Mutations of a nanobody modelled against a YlxR domain-containing protein

An aspartate set among arginines on a short helix is the most distinctive residue of this site. The target is a YlxR domain-containing protein from Nocardioidaceae, possibly one domain of it, and the binder is a nanobody of 124 residues. All structures and verdicts on binding come from predictions of the interface, and none has been tested by experiment.

Target sequence: MVVRTCVGCRQRAEATSLVRVVAEQGTQQWVAVPDPRRSLPGRGAHLHPEARCLDLAVRRKALGRALRVEGPLDLGRLTAWIAGQAGSTGSSTSQNSTNQHR

Starting nanobody: QVQLQESGGGLVQPGGSLRLSCAASGRTEDVFVMGWFRQAPGKGREFVASIYWRVGITDYTDSVKGRFTISRDNAKNTMYLQMNNLKPEDTATYYCARNDGDTTLRYLSDVDHWGQGTQVTVSS

Co-folded model of the target and the binder:
């Protein structure tokens, strides 16, 4: 069992309950990118995939610090990904079923 | 001192639109979630919509999804509720609500500060 700390709420949790986030260099600034498959290179931070924890991390400036990013960090992709998680907690059971039939 | 000032209410016909505003002041760096609740005559106050202040993620009660849009302008510390396709059942006093802690904003107990309310009346 791997335990990580959520950078938003600061609670320890099983790594499987958290999303790994990495920084990728974008056109004008760094971009926070969700890495649910844990396949992207670089330093990672961990976060509950919930709006509350994302907002706490932003308020505390915890994502930029954890990812060692100087300057602005674009949260658009991560924010959109987390907003999409709000209607589902069992995404592994989706086996080609999609959420577009809601 | 924290203050919330609503505006934009009024009388409108069914199918019409209104845009509510709520200007926040006092310790605005502490704002975590803002939102709207409403209270129809003779009923309890109920959740309408919320927005996480920094990240902009929103939530809505089922009866307003697709018709109401909550948004905010962080620089002006102002939240908005665009209400389209209004129905008589939307008639209520609408209250701006603010949470400065670390919870969601869904229940009355989640609210740290309330506005004074603005009346929305949907009638032909």
């Amino acid at each position: 069992m791997v335990v990580r700390t959520c950078v938003g709420c600061r609670q320890r949790a099983e790594a499987t309950s958290l999303v790994r986030v990495v920084a990728e260099q974008g056109t004008q600034q760094w971009v926070a990118v969700p890495d649910p498959r844990r396949s992207l290179p670089g330093r990672g931070a961990h976060l509950h995939p919930e709006a509350r924890c994302l907002d706490l991390a932003v308020r505390r400036k915890a994502l930029g610090r954890a990812l060692r990013v100087e300057g602005p960090l674009d949260l658009g992709r991560l924010t959109a990904w987390i907003a999409g998680q709000a209607g589902s907690t069992g995404s592994s059971t989706s086996q080609n079923s999609t959420n577009q039939h809601r | 001192q924290v203050q919330l000032q609503e505006s934009g209410g009024g009388l409108v016909q069914p199918g019409g639109s209104l845009r509510l505003s709520c200007a926040a002041s006092g310790r605005t760096e502490d704002v975590f979630v803002m939102g709207w609740f409403r209270q129809a005559p003779g009923k309890g106050r109920e959740f309408v919509a919320s927005i996480y202040w920094r990240v902009g993620i929103t939530d809505y009660t089922d009866s307003v999804k697709g018709r109401f849009t909550i948004s905010r302008d962080n620089a002006k510390n102002t939240m908005y509720l665009q209400m389209n396709n209004l129905k008589p059942e939307d008639t209520a006093t609408y209250y701006c609500a603010r949470n400065d802690g670390d919870t969601t904003l869904r229940y009355l107990s989640d609210v740290d500060h309330w506005g004074q309310g603005t009346q929305v009346t949907v009638s032909s």

Numbering is sequential along each chain, without an antibody numbering scheme. The aspartate is target D55, on a helix that also presents A51, R52, L54, L56, V58, R59 and R60, with T79 and I82 on a nearby helix. The nanobody initially meets this surface with F32 in CDR1, Y52, R54, V55 and I57 in CDR2, and D102 in CDR3. Each round mutates the best nanobody so far, the incumbent, and is compared with it.

1. The first mutation is R to V at position 54, where the arginine lies against target V58 and R59 and hydrogen-bonds to D55 through its backbone. Predicted affinity rises, and the variant becomes the incumbent. Valine keeps the D55 bond and V58 contact, while a shift in pose lets the backbone of binder V31 bond to target R59. Removing a positive charge beside R59 probably relieves repulsion.

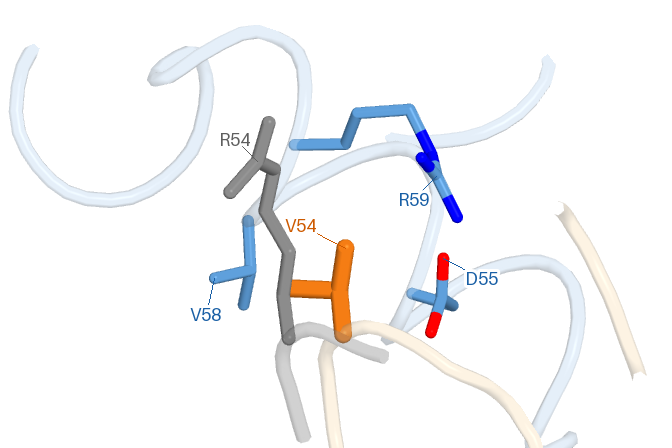
R to V at position 54 beside target D55, V58 and R59, with the old side chain gray, the new one orange and the target's residues blue. Each close-up shows one of several predicted models, with close polar atoms joined by dashes; the text follows the consensus of the predictions, so the two can differ.

2. This round combines F to Y at position 32 with I to V at position 57. The phenylalanine rests on target D55 and L56, and the isoleucine on A51, T79 and I82. The pair comes out far behind in the prediction. No reliable binding mode emerges, so the added hydroxyl and the shortened side chain cannot be judged separately.

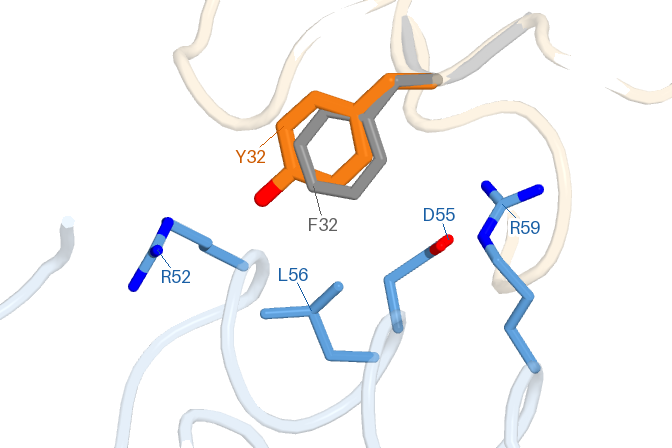
F to Y at position 32, laid onto the earlier pose, with target R52, D55, L56 and R59.

3. The same ring, lying on target D55 and L56, is replaced by F to P at position 32. The variant is inferior by the score, and its placement is uncertain. Proline offers less packing surface and constrains the backbone, either of which could unsettle CDR1.

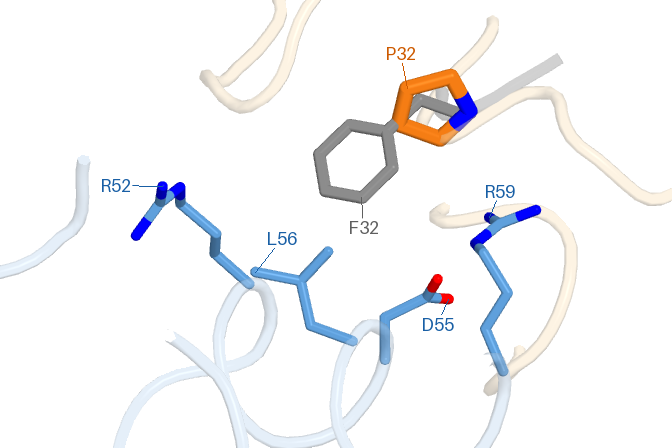
F to P at position 32, laid onto the earlier pose, with target R52, D55, L56 and R59.

4. T to A at position 58 alters a CDR2 residue with no persistent target contact. The variant comes out ahead in the prediction and is carried forward. Alanine makes no lasting contact either, so the interface offers no explanation.

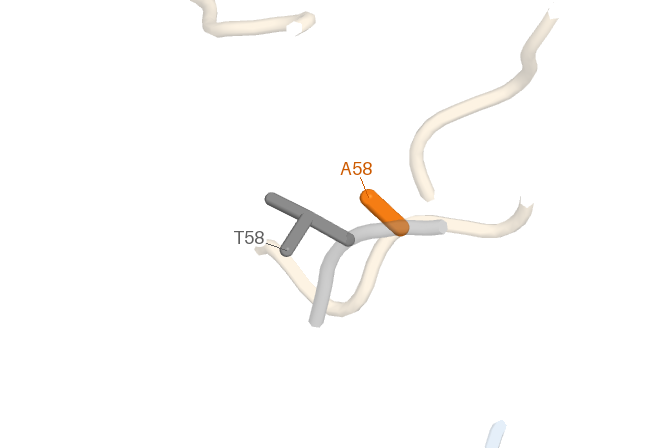
T to A at position 58, with no target residue close enough to draw.

5. Y to T at position 52 replaces a CDR2 ring that covers target A51, R52 and D55. Predicted affinity falls sharply, and the model finds no dependable pose. Threonine is probably too short to span this stretch of helix.

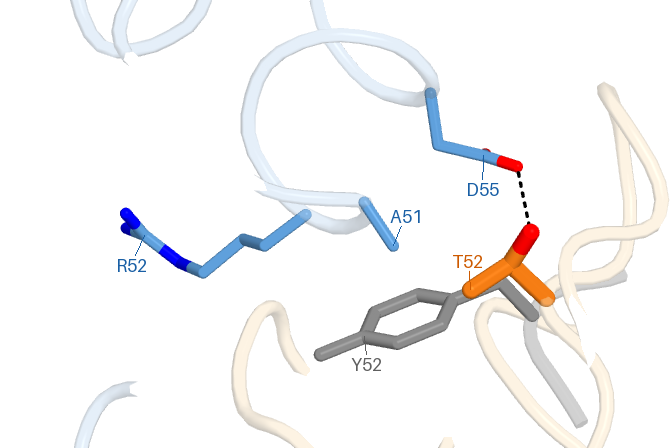
Y to T at position 52, with target A51, R52 and D55.

6. Y to T at position 52 returns alongside V to A at position 31, where the backbone bonds to target R59. The variant is far inferior by the score, again without a trustworthy pose. Losing the tyrosine is enough to account for this, so little is learned about alanine.

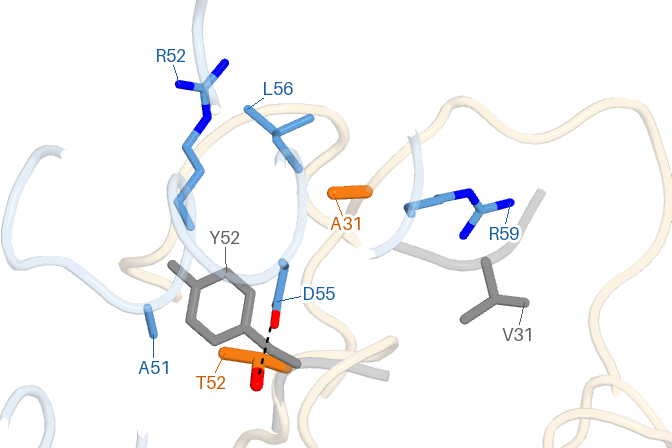
Y to T at position 52 and V to A at position 31, with target A51, R52, D55, L56 and R59.

7. V to Y at position 54 is paired with T to H at position 104. The valine touches target V58 and R59 and bonds to D55 through its backbone, while the threonine has no stable contact. Predicted affinity falls steeply. Tyrosine keeps the D55 bond but leaves V58, and histidine finds no partner. Binder G101 gains a backbone bond to target R59, but binder V31 loses its own, and binder D102 loses a salt bridge to target R52. The larger ring may be displacing the neighbouring loops.

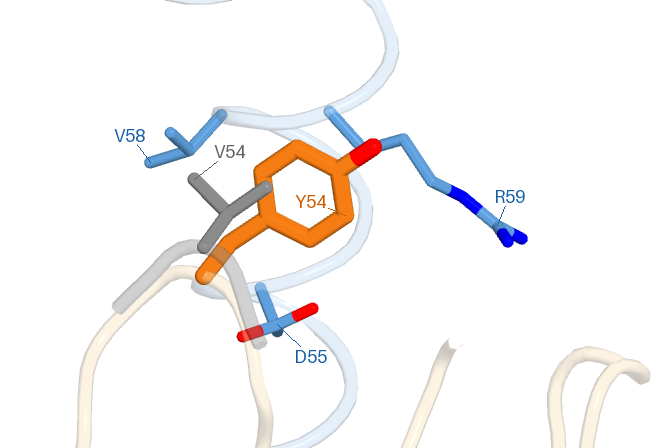
V to Y at position 54, with target D55, V58 and R59.

8. Both mutations lie in CDR3: D to G at position 102 and Y to R at position 107. The aspartate holds target R52 by a salt bridge and a backbone hydrogen bond, and the tyrosine has no regular contact. The pair is superior by the score, and both are kept. Glycine retains the backbone bond in a shifted pose, and the new arginine has no steady partner. The salt bridge appears dispensable, though neither mutation can be credited alone.

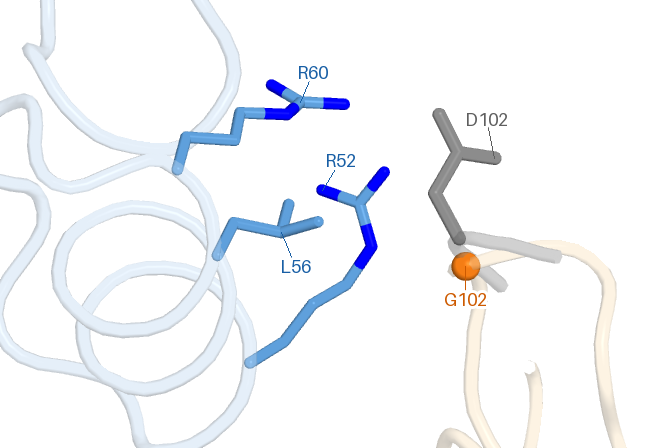
D to G at position 102, with target R52, L56 and R60.

9. V to Y at position 54 is now made by itself, replacing a valine that contacts target D55, V58 and R59. It comes out far behind in the prediction. The backbone bond to D55 survives, but packing against that residue is lost as the pose moves. The ring seems to fit poorly in this setting, although the contacts change little for so large a drop.

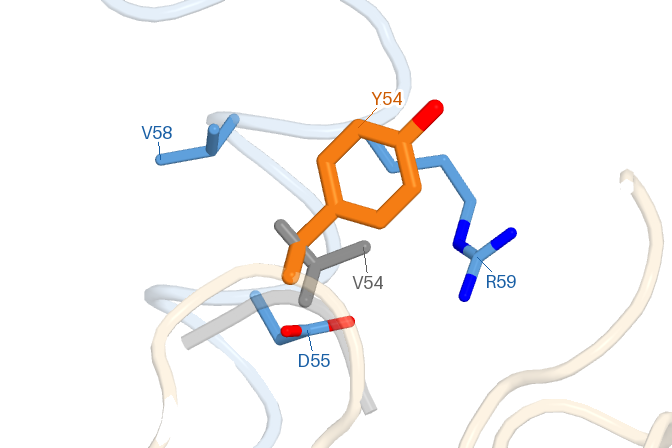
V to Y at position 54, with target D55, V58 and R59.

10. F to L at position 32 accompanies I to V at position 57. Here the phenylalanine lies across target R52, D55, L56 and R59, and the isoleucine reaches A51, T79, I82 and A83. Predicted affinity falls a long way. In the altered pose, leucine only grazes the helix and valine keeps just A51. Both smaller side chains lose packing, and either could be responsible.

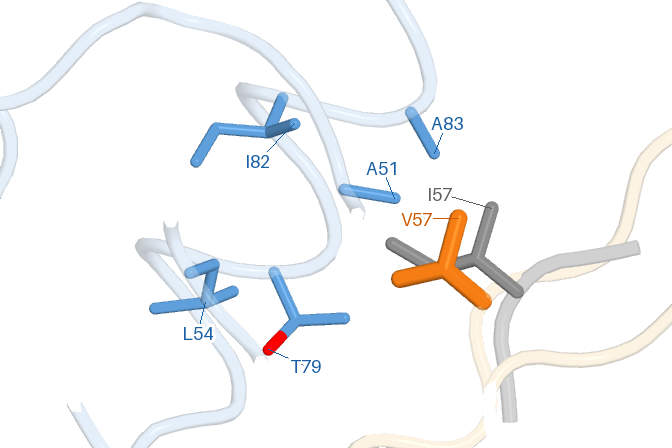
I to V at position 57, with target A51, L54, T79, I82 and A83.

11. V to I at position 31 is combined with V to Y at position 54. The first valine bonds through its backbone to target R59, and the second sits on D55, V58 and R59. The pair comes out ahead in the prediction and becomes the incumbent. Isoleucine packs against target R52, L56 and R59, while tyrosine keeps the valine's contacts and adds a hydrogen bond to R59. The nanobody repositions: its F32 leaves target R52 and L56, its I57 leaves I82, its Y60 meets Q95, and its G101 backbone bonds to R52. Since tyrosine alone loses ground, isoleucine probably permits a pose that suits the ring, but isoleucine is not tested alone.

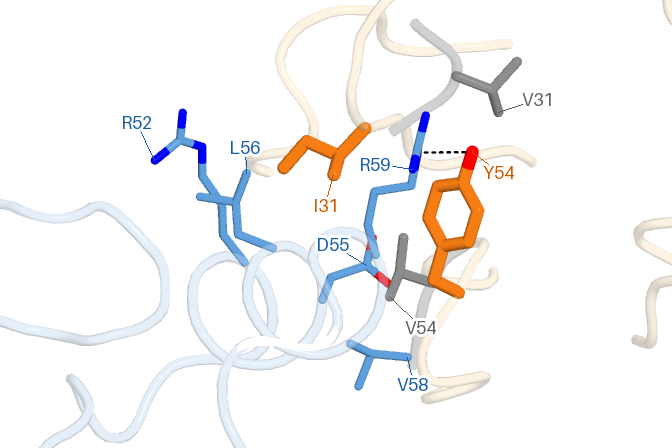
V to I at position 31 and V to Y at position 54, with the old binder laid onto the new pose beside target R52, D55, L56, V58 and R59.

12. Y to R at position 54 restores the starting residue in place of the ring on target D55, V58 and R59. By the score, the variant is greatly inferior. The side-chain hydrogen bond to R59 gives way to a close approach of like charges, and binder F32 displaces I31 on the helix. As in round 1, repulsion is the likely cost.

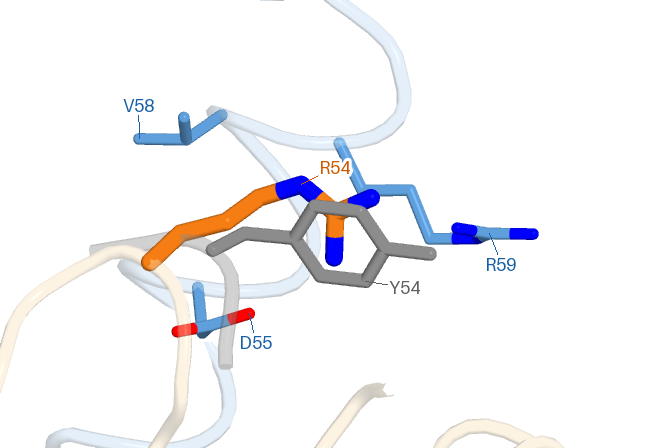
Y to R at position 54, with target D55, V58 and R59.

13. R to L at position 106 changes a CDR3 residue without a consistent target contact. Predicted affinity falls markedly. Leucine gains no partner, yet binder I31 loses target R52 and binder Y60 loses Q95. The effect is presumably indirect, perhaps through the shape of the loop.

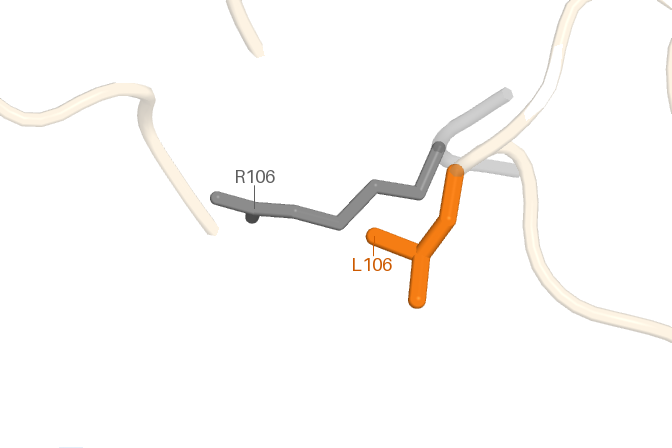
R to L at position 106, with the old binder laid onto the new pose and no target residue close enough to draw.

14. Y to F at position 52 removes the hydroxyl from the ring on target A51, R52 and D55, while N to I at position 99 alters a residue with no settled contact. The variant comes out behind in the prediction. Phenylalanine keeps the same partners and isoleucine gains none, but the pose moves, separating binder I31 from target R52 and binder Y60 from Q95. Either mutation could be the cause.

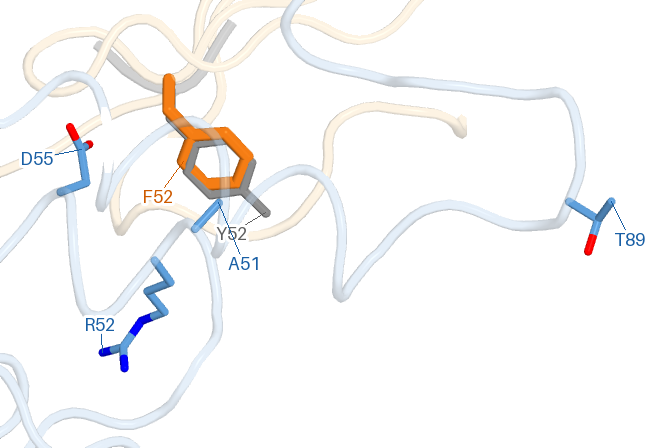
Y to F at position 52, with target A51, R52, D55 and T89.

15. V to I at position 33, which has no steady target contact, is joined by T to N at position 103, which brushes target R52. Predicted affinity is essentially unchanged, and the incumbent stays. The new residues are just as peripheral as the old.

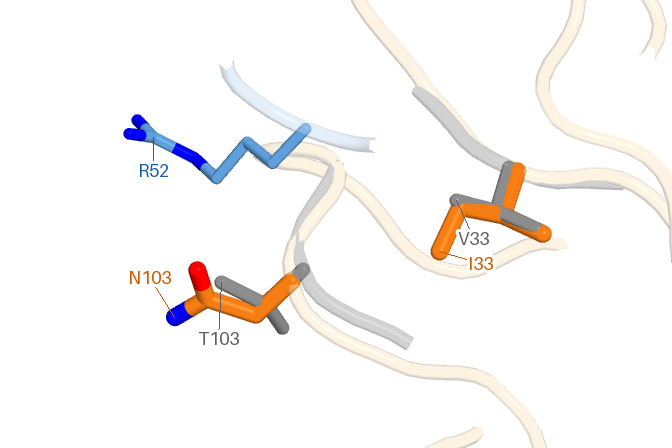
T to N at position 103 and V to I at position 33, with target R52.

16. T to E at position 103 introduces a negative charge where threonine skims target R52. The variant comes out far behind in the prediction. Glutamate forms no salt bridge. The pose changes, and binder I31 loses its packing on target R52, L56 and R59. New backbone bonds from binder I31 and G102, and contact between binder F32 and target L56, apparently do not compensate.

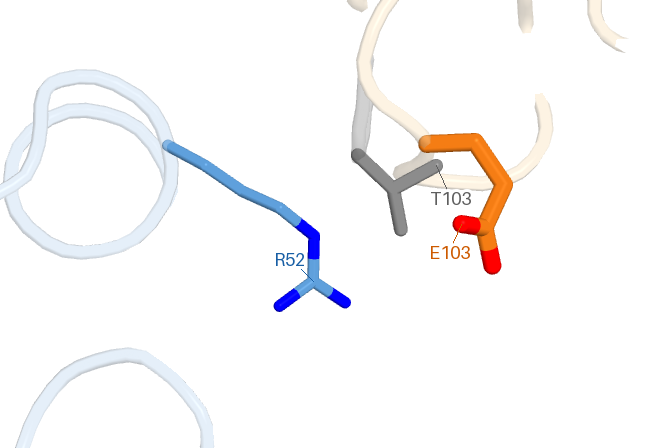
T to E at position 103, with the old binder laid onto the new pose beside target R52.

17. G to R at position 102 puts a long side chain on a residue that now scarcely reaches target R52. Predicted affinity falls heavily. Arginine bonds to R52 through its backbone and rests on L56, but comes close to the like charge of target R60, while binder I31 loses its packing. Repulsion and crowding may both contribute.

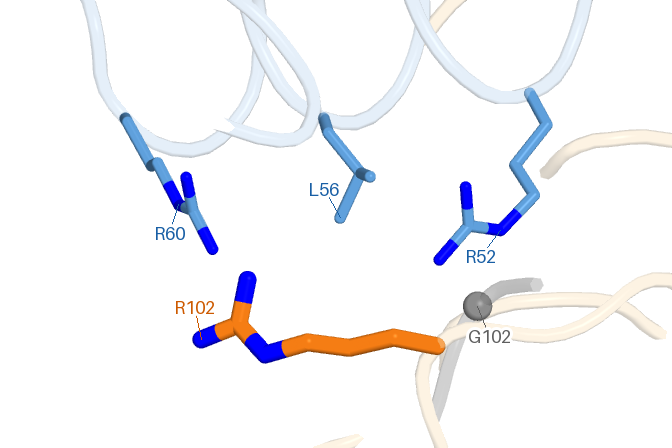
G to R at position 102, with the old binder laid onto the new pose beside target R52, L56 and R60.

18. I to M at position 31 replaces the branched side chain nestled against target R52, L56 and R59. The result is much inferior by the score. Methionine settles on D55 and L56 instead, and although binder I57 regains target I82, binder G101 loses its bond to R52. A longer, more flexible chain seems unable to hold the same pose.

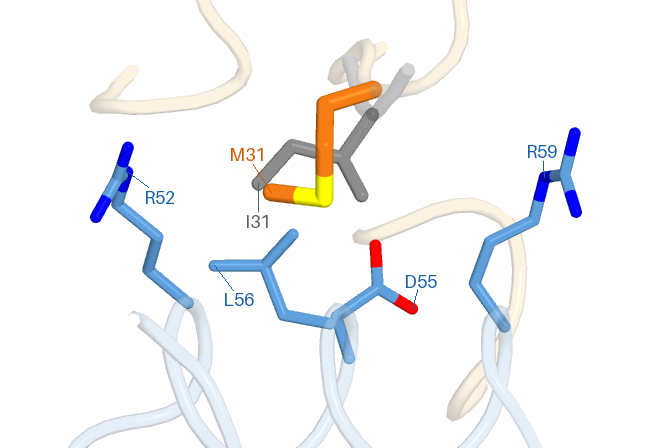
I to M at position 31, with target R52, D55, L56 and R59.

19. G to S at position 101, whose backbone bonds to target R52, is combined with T to N at position 103, at the fringe of the same arginine. Predicted affinity falls. Serine keeps the bond and asparagine adds another, but the shifted pose takes binder I31 off target R52 and R59. Round 15 tolerates this asparagine, so serine is the likelier cause, though it is not isolated.

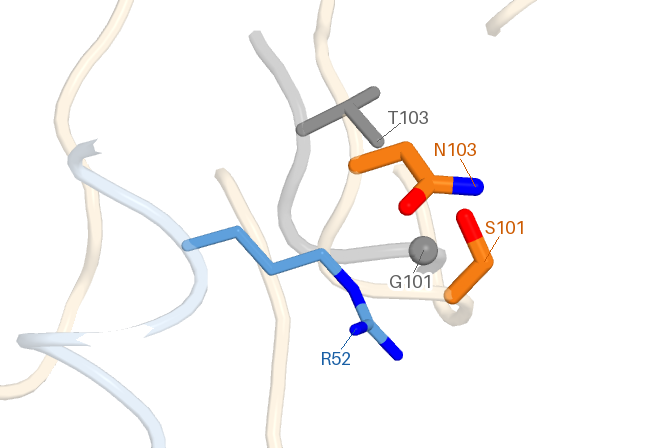
G to S at position 101 and T to N at position 103, with target R52.

The best design overall is the incumbent from round 11, which comes out far ahead of the start in the prediction and has a confidently modelled interface. It differs from the start at I31, Y54, A58, G102 and R107.

Final nanobody: QVQLQESGGGLVQPGGSLRLSCAASGRTEDIFVMGWFRQAPGKGREFVASIYWYVGIADYTDSVKGRFTISRDNAKNTMYLQMNNLKPEDTATYYCARNDGGTTLRRLSDVDHWGQGTQVTVSS

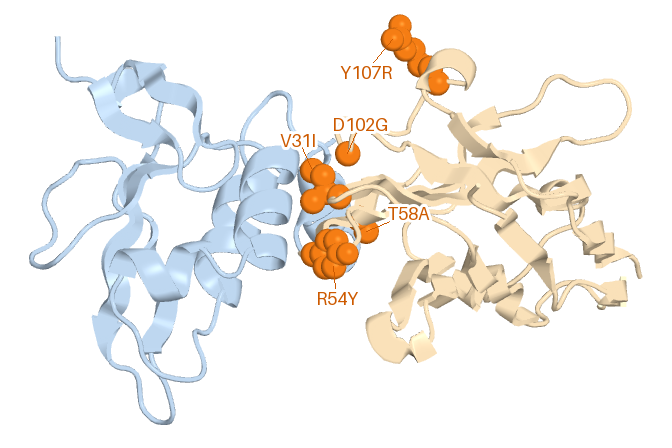
The whole final complex, with the target pale blue, the binder pale orange and the side chains that differ from the start as orange spheres.

Against this target, the predictions favor uncharged packing along the helix around D55, anchored by backbone hydrogen bonds to that aspartate from binder positions 54 and 55. Binder position 52 is best served by an aromatic ring over target A51, R52 and D55. Binder V55 and I57 supply aliphatic packing that extends to target T79, and framework Y60 reaches target Q95. Binder positions 31 and 54 appear to be coupled: tyrosine at 54 is favored with a branched isoleucine at 31, whereas valine at 54 does better when 31 is also valine. In the final model, binder D30 forms salt bridges with target R59 and R60, although it is never varied, and CDR3 holds target R52 through the backbone of G101.

The predictions disfavor positive charge beside target R59 or R60, a small residue at binder position 52, and changes that pull binder I31 off the helix, even when they add hydrogen bonds. An acid near an arginine is no guarantee of a gain, as glutamate at position 103 shows. They also favor leaving binder F32 and R106 in place, although neither is a main contact in the final complex.